How does a small protein grip a surface that mixes long charged side chains with nonpolar patches and exposed backbone? That is the problem at this site on a BLUF domain-containing protein from Betaproteobacteria. Its helices present lysine, arginine and glutamate, while a neighbouring strand offers leucine, isoleucine and backbone groups. Any polar group that a binder shields from water needs a new partner.

All structures and binding outcomes here are computational predictions, and none comes from an assay.

The target sequence: MTITQLIYVSDLVNRDETQLAAILESAVRHNRENDISGMLLYSGGNFLQVLEGTKEQVRETYQRICRDLRHTNILILTQEEINERHFSDWSMGYRQLSEADVAQFPKYAPYFQFGFKPKDFKAKPGAALEMLKLFSKGML

The starting design, a helical minibinder of 90 residues: SRALKFFKKNKKYADIIIDIMLSQFVKLARKNGDKKLLKKTYDVINTPYSKQDKALEKFLSSDFFKNIEKKHPEFIKEVIEHSEELIKQQ

Predicted complex (target, then binder):
């Protein structure tokens, strides 16, 4: 009936980018099995993530991520009840942000340079969802 | 303790406060190598969702957690402040 949309940030442990494929693979598998849709943006060791589904499944998924040794510094930015999914095309979409992305969207340059810090999203409400929506479309 | 008082005062928002606190206690435990805090936090995570309210309340009222809060007062303050921000969004 209603969809829980949870947006949070986290860091890649030791910035070990060799783990990114495994992180995505496990996220896609888990989310498919639990009817979760989502998107993950990666920049310089930092993740910005959204999960959508029933409240129970979103909470279960989030709490499993809290136990995942490959993630650290996990912090919820927003949680909202919405009428329809925004990221329904993906069990877990993924995009690593590049210098080209910065060049196309100077408004978001601080996030590319310094990562996804909670204080930056606090000062600009809605920026996290805007970034997730923008970069989830992929074809800019 | 501040965390216990905050949680009891805001039971309407227990689900999001629980999820915020659990992630932050894992963060604190890993940062400090505190295996006992990590285990106690995982015990709450592994509790059925309908009982996590009571499990967290019991943990926050324990002598163990009171010592954690005494050792890390600014961290607990930050957890409470962030939780208040999320509650305002509700």
């Amino acid at each position: 009936m209603t969809i829980t949309q949870l947006i949070y940030v986290s860091d890649l442990v030791n910035r070990d980018e060799t783990q990114l494929a495994a992180i995505l693979e496990s996220a896609v598998r888990h989310n498919r099995e639990n009817d979760i849709s989502g998107m993950l943006l990666y920049s310089g060791g930092n993740f910005l993530q959204v999960l959508e589904g029933t409240k129970e499944q979103v909470r279960e998924t989030y709490q499993r991520i809290c136990r995942d040794l490959r993630h650290t510094n996990i912090l919820i930015l927003t949680q909202e009840e919405i009428n329809e999914r925004h990221f329904s095309d993906w069990s877990m979409g993924y995009r690593q942000l590049s210098e080209a992305d910065v060049a196309q969207f100077p408004k978001y340059a601080p996030y590319f340079q310094f990562g996804f810090k909670p204080k930056d999203f606090k000062a600009k409400p809605g920026a996290a969802l805007e970034m997730l929506k923008l970069f989830s479309k992929g074809m800019l | 303790s501040r965390a216990l008082k905050f949680f009891k005062k805001n039971k309407k928002y227990a689900d999001i406060i629980i999820d915020i606190m659990l992630s932050q206690f894992v963060k604190l435990a890993r940062k400090n190598g505190d295996k006992k805090l990590l285990k106690k936090t995982y015990d709450v995570i592994n509790t059925p969702y309908s009982k996590q309210d009571k499990a967290l309340e019991k943990f926050l009222s324990s002598d163990f957690f009171k010592n954690i809060e005494k050792k890390h007062p600014e961290f607990i303050k930050e957890v409470i402040e962030h939780s208040e921000e999320l509650i305002k969004q509700q």

Every substitution is in the binder. Each round modifies the running best, initially the starting design, and is judged against it.

What happens with p.Asp19Tyr, in helix 2?

Prediction: computed binding goes down. Asp19 forms a salt bridge with the target's Arg59, hydrogen-bonds to its Gln63 and rests against its Tyr62. The variant cannot be placed reliably, so its contacts are unknown, but a bulky neutral ring is probably a poor stand-in for a carboxylate beside arginine.

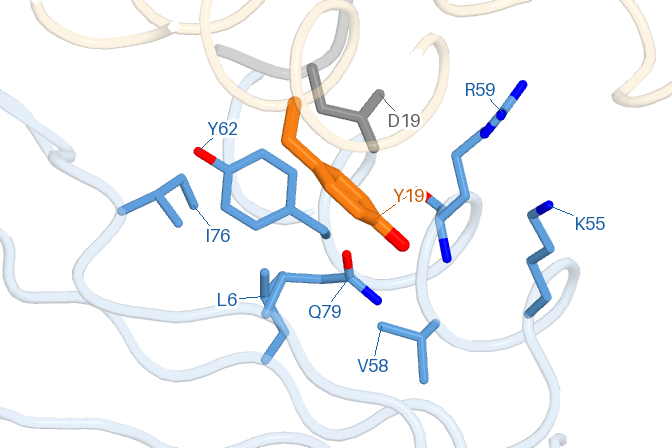
The p.Asp19Tyr substitution, with the old side chain in gray, the new one in orange and target residues, including Arg59 and Tyr62, in blue. These views use one predicted model apiece and draw its polar contacts as dashes; the text counts only contacts that most of the models share.

How does p.Asn46Met, in helix 3, fare?

Prediction: it is damaging. Asn46 hydrogen-bonds to the target's Arg67. No dependable arrangement emerges for the variant, though losing the amide oxygen, a good acceptor for arginine, is a plausible cause.

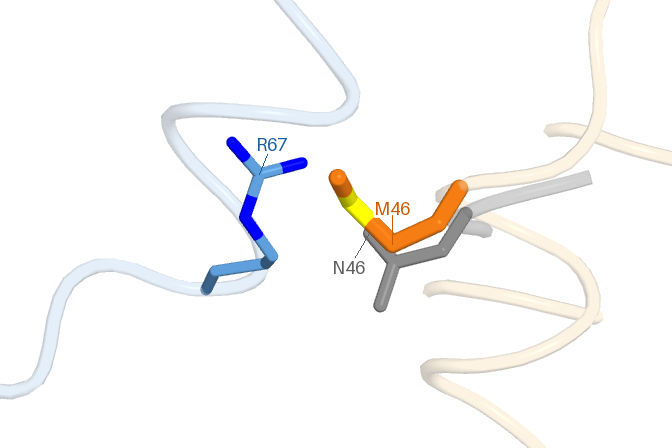
The p.Asn46Met substitution beside target Arg67.

What if p.Arg30Ile in helix 2, p.Asn46Glu in helix 3 and p.Tyr49Val in the following loop come together?

Prediction: computed binding drops. The original residues hydrogen-bond, respectively, to the target's His71 backbone, Arg67 and Glu60 backbone. All are disturbed at once and the resulting complex is uncertain, so no single substitution can take the blame.

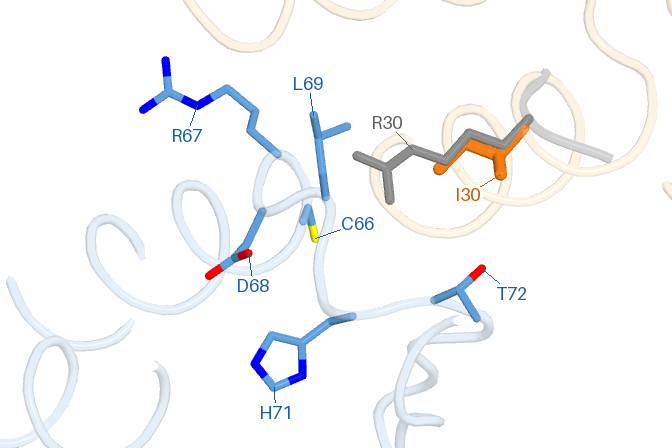
The p.Arg30Ile substitution, overlaid on the earlier design's pose, near target Leu69 and His71.

What does p.Asp19Ile do in helix 2?

Prediction: it is damaging. The variant's position on the target is unresolved, but a hydrocarbon side chain cannot reproduce aspartate's salt bridge to target Arg59 or its hydrogen bond to target Gln63.

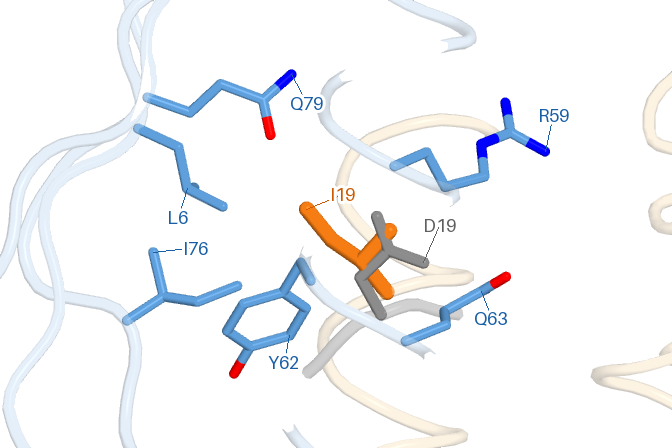
The p.Asp19Ile substitution among target Arg59, Tyr62 and Gln63.

How about p.Asp19Tyr combined with p.Tyr49Lys in the loop and p.His82Phe in helix 6?

Prediction: computed binding goes down. Before the change, Tyr49 meets the target's Glu60, and His82 meets its strand at Leu75 and Ile76. Afterwards there is no trustworthy geometry to inspect. Since p.Asp19Tyr is damaging alone, it may be enough to explain this round.

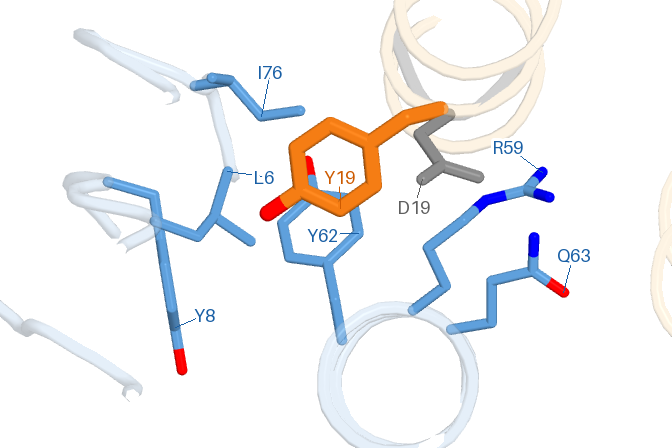
The p.Asp19Tyr substitution, superimposed on the earlier design's pose, with target Arg59, Tyr62 and Gln63.

What follows from p.Tyr42Phe, p.Gln52Glu and p.Gln89Lys, in helices 3, 4 and 6?

Prediction: the combination is damaging. Tyr42 leans on target Arg67, Gln52 hydrogen-bonds to target Arg59 and Gln63, and Gln89 only grazes the strand. Glutamate lacks glutamine's hydrogen-bond donor, which could matter, but the new contacts are unclear and the effects cannot be separated.

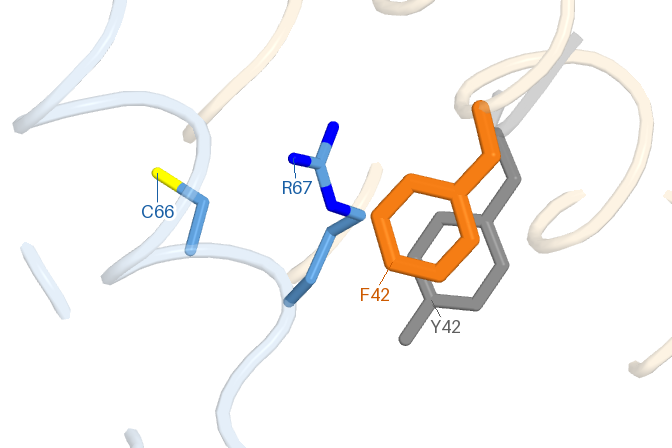
The p.Tyr42Phe substitution near target Cys66 and Arg67.

Where does p.Asp19Gln, in helix 2, leave the design?

Prediction: computed binding falls. Glutamine can still form hydrogen bonds, yet the variant finds no convincing placement. It is longer than aspartate and uncharged, suggesting that polarity alone is insufficient opposite the target's Arg59.

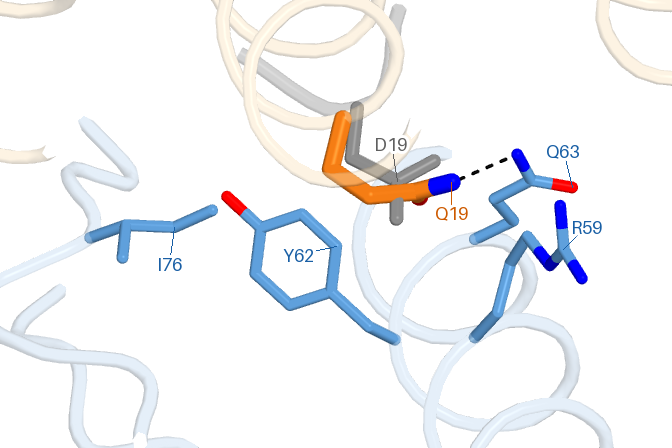
The p.Asp19Gln substitution with target Arg59, Tyr62, Gln63 and Ile76.

What comes of p.Ile18Leu and p.Arg30Pro in helix 2, together with p.Gln89Met in helix 6?

Prediction: together they are damaging. Ile18 and Gln89 hardly reach the target, whereas Arg30 hydrogen-bonds to the backbone of its His71. Proline would lose that bond and may distort the helix, although with combined substitutions and no reliable complex this remains a guess.

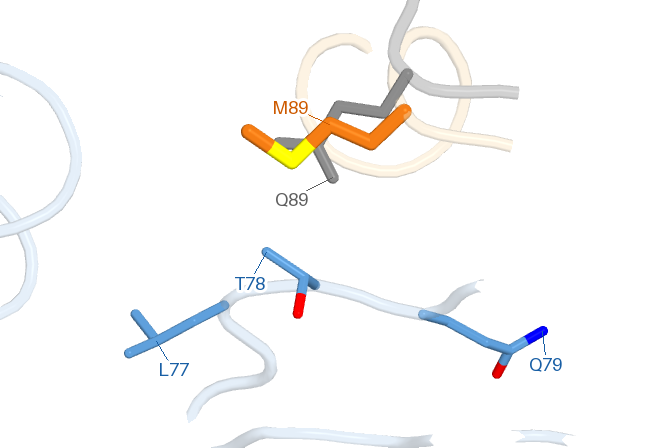
The p.Gln89Met substitution, laid over the earlier design's pose, beside target Leu77, Thr78 and Gln79.

How does helix 3 take p.Ile45His?

Prediction: computed binding goes down. Ile45 lies against the target's Arg67, whose long side chain offers nonpolar surface as well as charge. A polar ring may fit there less well, but the model leaves its position in doubt.

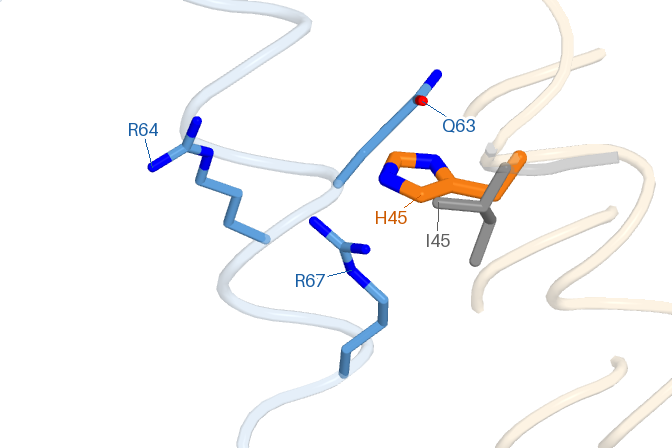
The p.Ile45His substitution, overlaid on the earlier design's pose, near target Gln63, Arg64 and Arg67.

What does p.His82Phe, in helix 6, do alone?

Prediction: it is tolerated, with no clear change. Phenylalanine keeps histidine's contact with target Leu75 but loses the hydrogen bond to the target's Ile76 backbone. Binder Ile16 also parts from target Gln79. That hydrogen bond seems dispensable when a ring remains, and the starting design stays the running best.

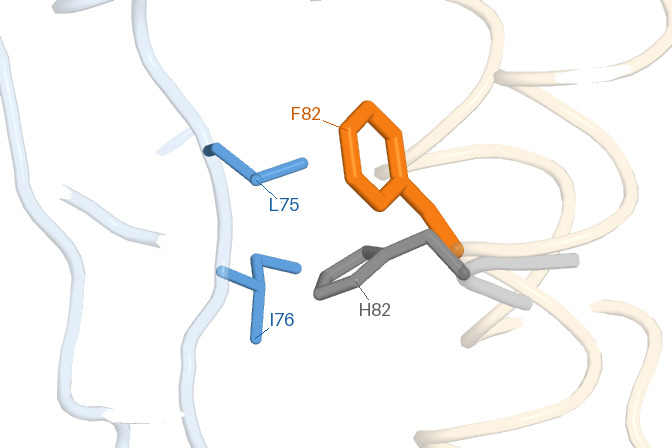
The p.His82Phe substitution beside target Leu75 and Ile76.

And p.Gln52His, in helix 4?

Prediction: it is damaging. The flexible amide of Gln52 links to both Arg59 and Gln63 of the target. A rigid imidazole may be unable to match that geometry, though the variant's structure is too uncertain to confirm this.

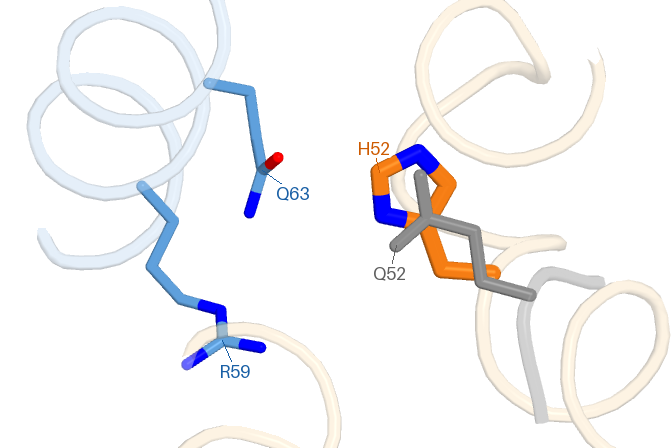
The p.Gln52His substitution with target Arg59 and Gln63.

What is the effect of p.Asp19Val, in helix 2?

Prediction: computed binding declines. Valine is near aspartate in size but offers no charge to target Arg59, and no well-defined complex results. Tyrosine, isoleucine, glutamine and valine all lack the carboxylate, so its loss is the likeliest common cause.

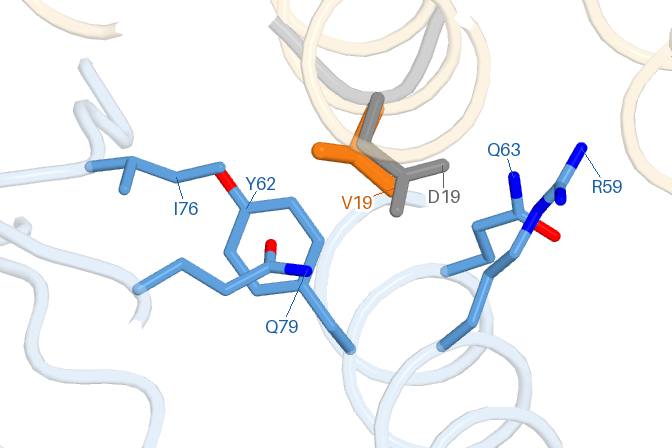
The p.Asp19Val substitution near target Arg59, Tyr62 and Gln63.

What happens with p.Tyr49Leu, in the loop between helices 3 and 4?

Prediction: it is strongly advantageous, and the variant becomes the running best. Tyr49 touches target Glu60 and hydrogen-bonds to its backbone. Leucine gives up that bond but settles against the target's Glu56, Arg59 and Glu60, and probably fits the carbon portions of these charged side chains better. The gain comes even though binder Ser23 loses its hydrogen bond to the target's Ile74 backbone.

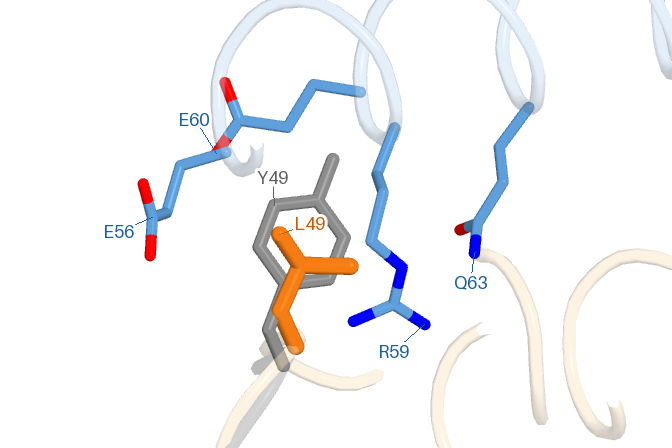
The p.Tyr49Leu substitution among target Glu56, Arg59, Glu60 and Gln63.

With Leu49 in place, how does p.His82Phe fare?

Prediction: it is tolerated, leaving computed binding about level. The ring again keeps target Leu75 and forfeits the bond to the Ile76 backbone. Binder Ser23 and Gln89 gain hydrogen bonds to the target backbone at Ile74 and Leu77, while binder Ile16 loses touch with target Ile76 and Gln79. These shifts may cancel, and His82 is retained.

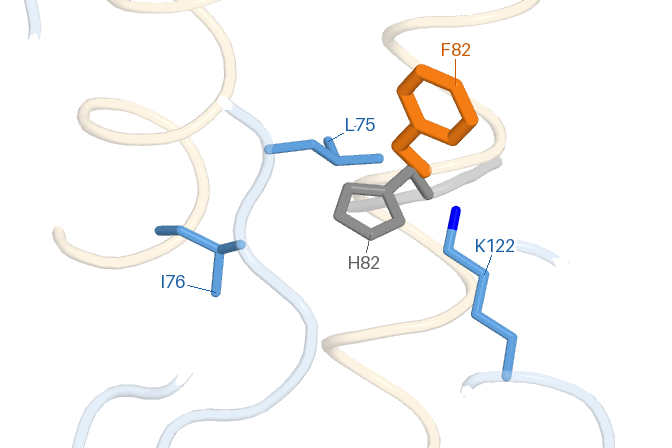
The p.His82Phe substitution with target Leu75, Ile76 and Lys122.

What about p.Ser23Gly, within helix 2?

Prediction: computed binding goes up sharply, giving a new running best. Serine touches and hydrogen-bonds to target Tyr62, whereas glycine only brushes the target's Tyr62, Cys66 and Ile74. The gains lie elsewhere: the backbone of binder Asp19 now bonds to Tyr62, binder Leu22 reaches target Gln63, and binder Arg30 meets target Leu69, although binder Asp15 loses its packing against target Lys55. Glycine usually costs helix stability, but removing a side chain here may let the helix sit closer.

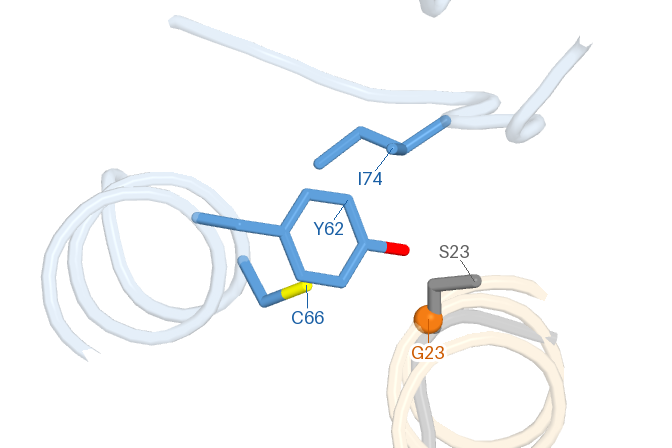
The p.Ser23Gly substitution facing target Tyr62, Cys66 and Ile74.

How does this design respond to p.His82Val, in helix 6?

Prediction: it is severely damaging. Valine still touches target Leu75 and loses the bond to the target's Ile76 backbone, while binder Asp15 regains its packing against target Lys55. Phenylalanine loses the same bond harmlessly in earlier designs, so the contacts do not explain the drop. Perhaps the position needs the reach of a ring, or beta-branched valine suits the helix poorly.

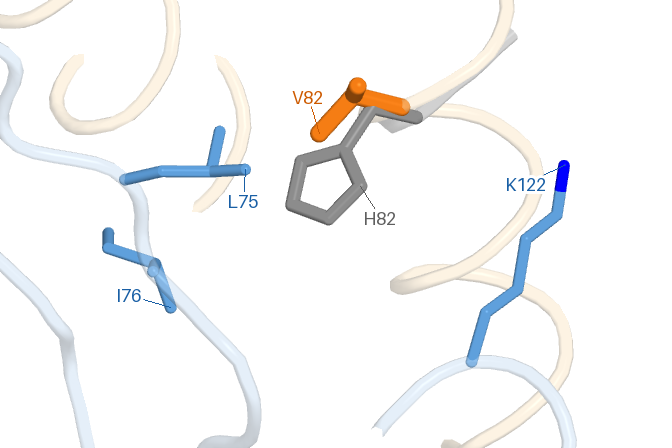
The p.His82Val substitution near target Leu75, Ile76 and Lys122.

What results from p.Ile16Leu and p.Ile18Gln in helix 2, plus p.Glu85Gly in helix 6?

Prediction: computed binding goes down steeply. Leu16 preserves contact with target Ile76 and Gln79, and Gly85 gives up a faint contact with target Lys122. Gln18 gains a hydrogen bond to target Arg59 while binder Gln52 loses its own, and binder Leu22 leaves target Gln63. Competition for Arg59 or a helix loosened by glycine could be responsible, but this round isolates neither.

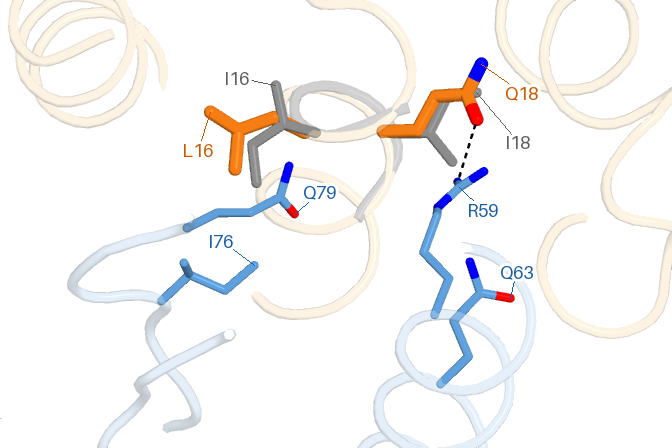
The p.Ile16Leu and p.Ile18Gln substitutions with target Arg59, Gln63, Ile76 and Gln79.

What results from p.Ile16Leu and p.Leu22Val in helix 2, plus p.Asn46Asp in helix 3?

Prediction: the set is advantageous, and all three enter the running best. Leu16 keeps target Gln79 but leaves Ile76, and Val22 rests on target Cys66 in place of Gln63. Asp46 turns a hydrogen bond with target Arg67 into a salt bridge. Binder Asp15, Gln24 and Ile45 also gain packing against target Lys55, Leu75 and Gln63, respectively. The new charge pair is an attractive explanation, but the credit belongs to the group.

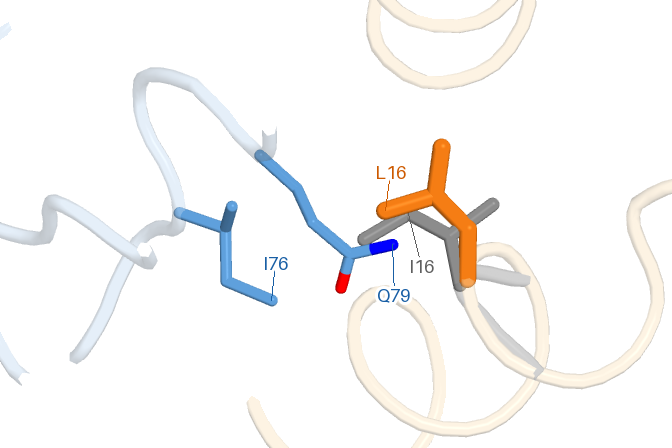
The p.Ile16Leu substitution beside target Ile76 and Gln79.

What does p.Gln24Met do in helix 2?

Prediction: it is tolerated, with computed binding essentially unchanged. Glutamine hydrogen-bonds to the target's Ile74 backbone and touches its Leu75, while methionine keeps only the latter contact. Nonpolar packing may offset the lost bond. The substitution is not carried forward.

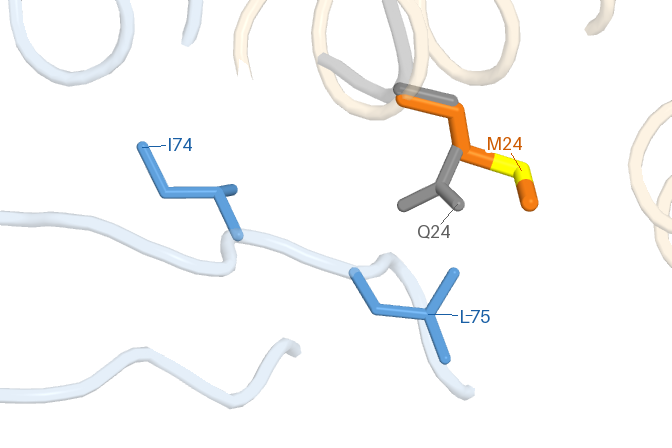
The p.Gln24Met substitution beside target Ile74 and Leu75.

The best design overall carries p.Ile16Leu, p.Leu22Val, p.Ser23Gly, p.Asn46Asp and p.Tyr49Leu. It is predicted to bind far better than the start, and its interface is modelled with confidence.

Its sequence: SRALKFFKKNKKYADLIIDIMVGQFVKLARKNGDKKLLKKTYDVIDTPLSKQDKALEKFLSSDFFKNIEKKHPEFIKEVIEHSEELIKQQ

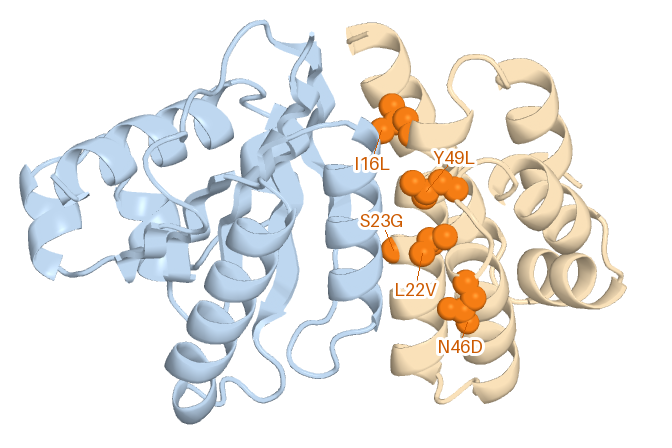
The whole final complex, with the target in pale blue, the binder in pale orange and the side chains that differ from the start as orange spheres.

What, then, does this target want from a binder? The predictions favor short acidic side chains opposite its basic helix: Asp19 at target Arg59, supported by Asp15 at target Lys55 and Arg59. They also favor Gln52 linking target Arg59 and Gln63, and nonpolar Ile45 along target Arg67. Asp46 pairs with that same arginine, though its benefit is seen only together with Leu16 and Val22.

The largest predicted gains appear to come from shape: leucine at binder position 49 against the target helix, and glycine at 23 opposite target Tyr62. Along the target strand, the predictions favor a ring at binder position 82, either histidine or phenylalanine, and accept glutamine or methionine at 24.

They argue against neutral replacements for the binder's Asp19, histidine at 45 or 52, methionine at 46 and valine at 82. Replacing Arg30, which bonds to the target backbone around His71, or placing glycine at 85 also deserves caution, although the evidence there comes only from combined substitutions.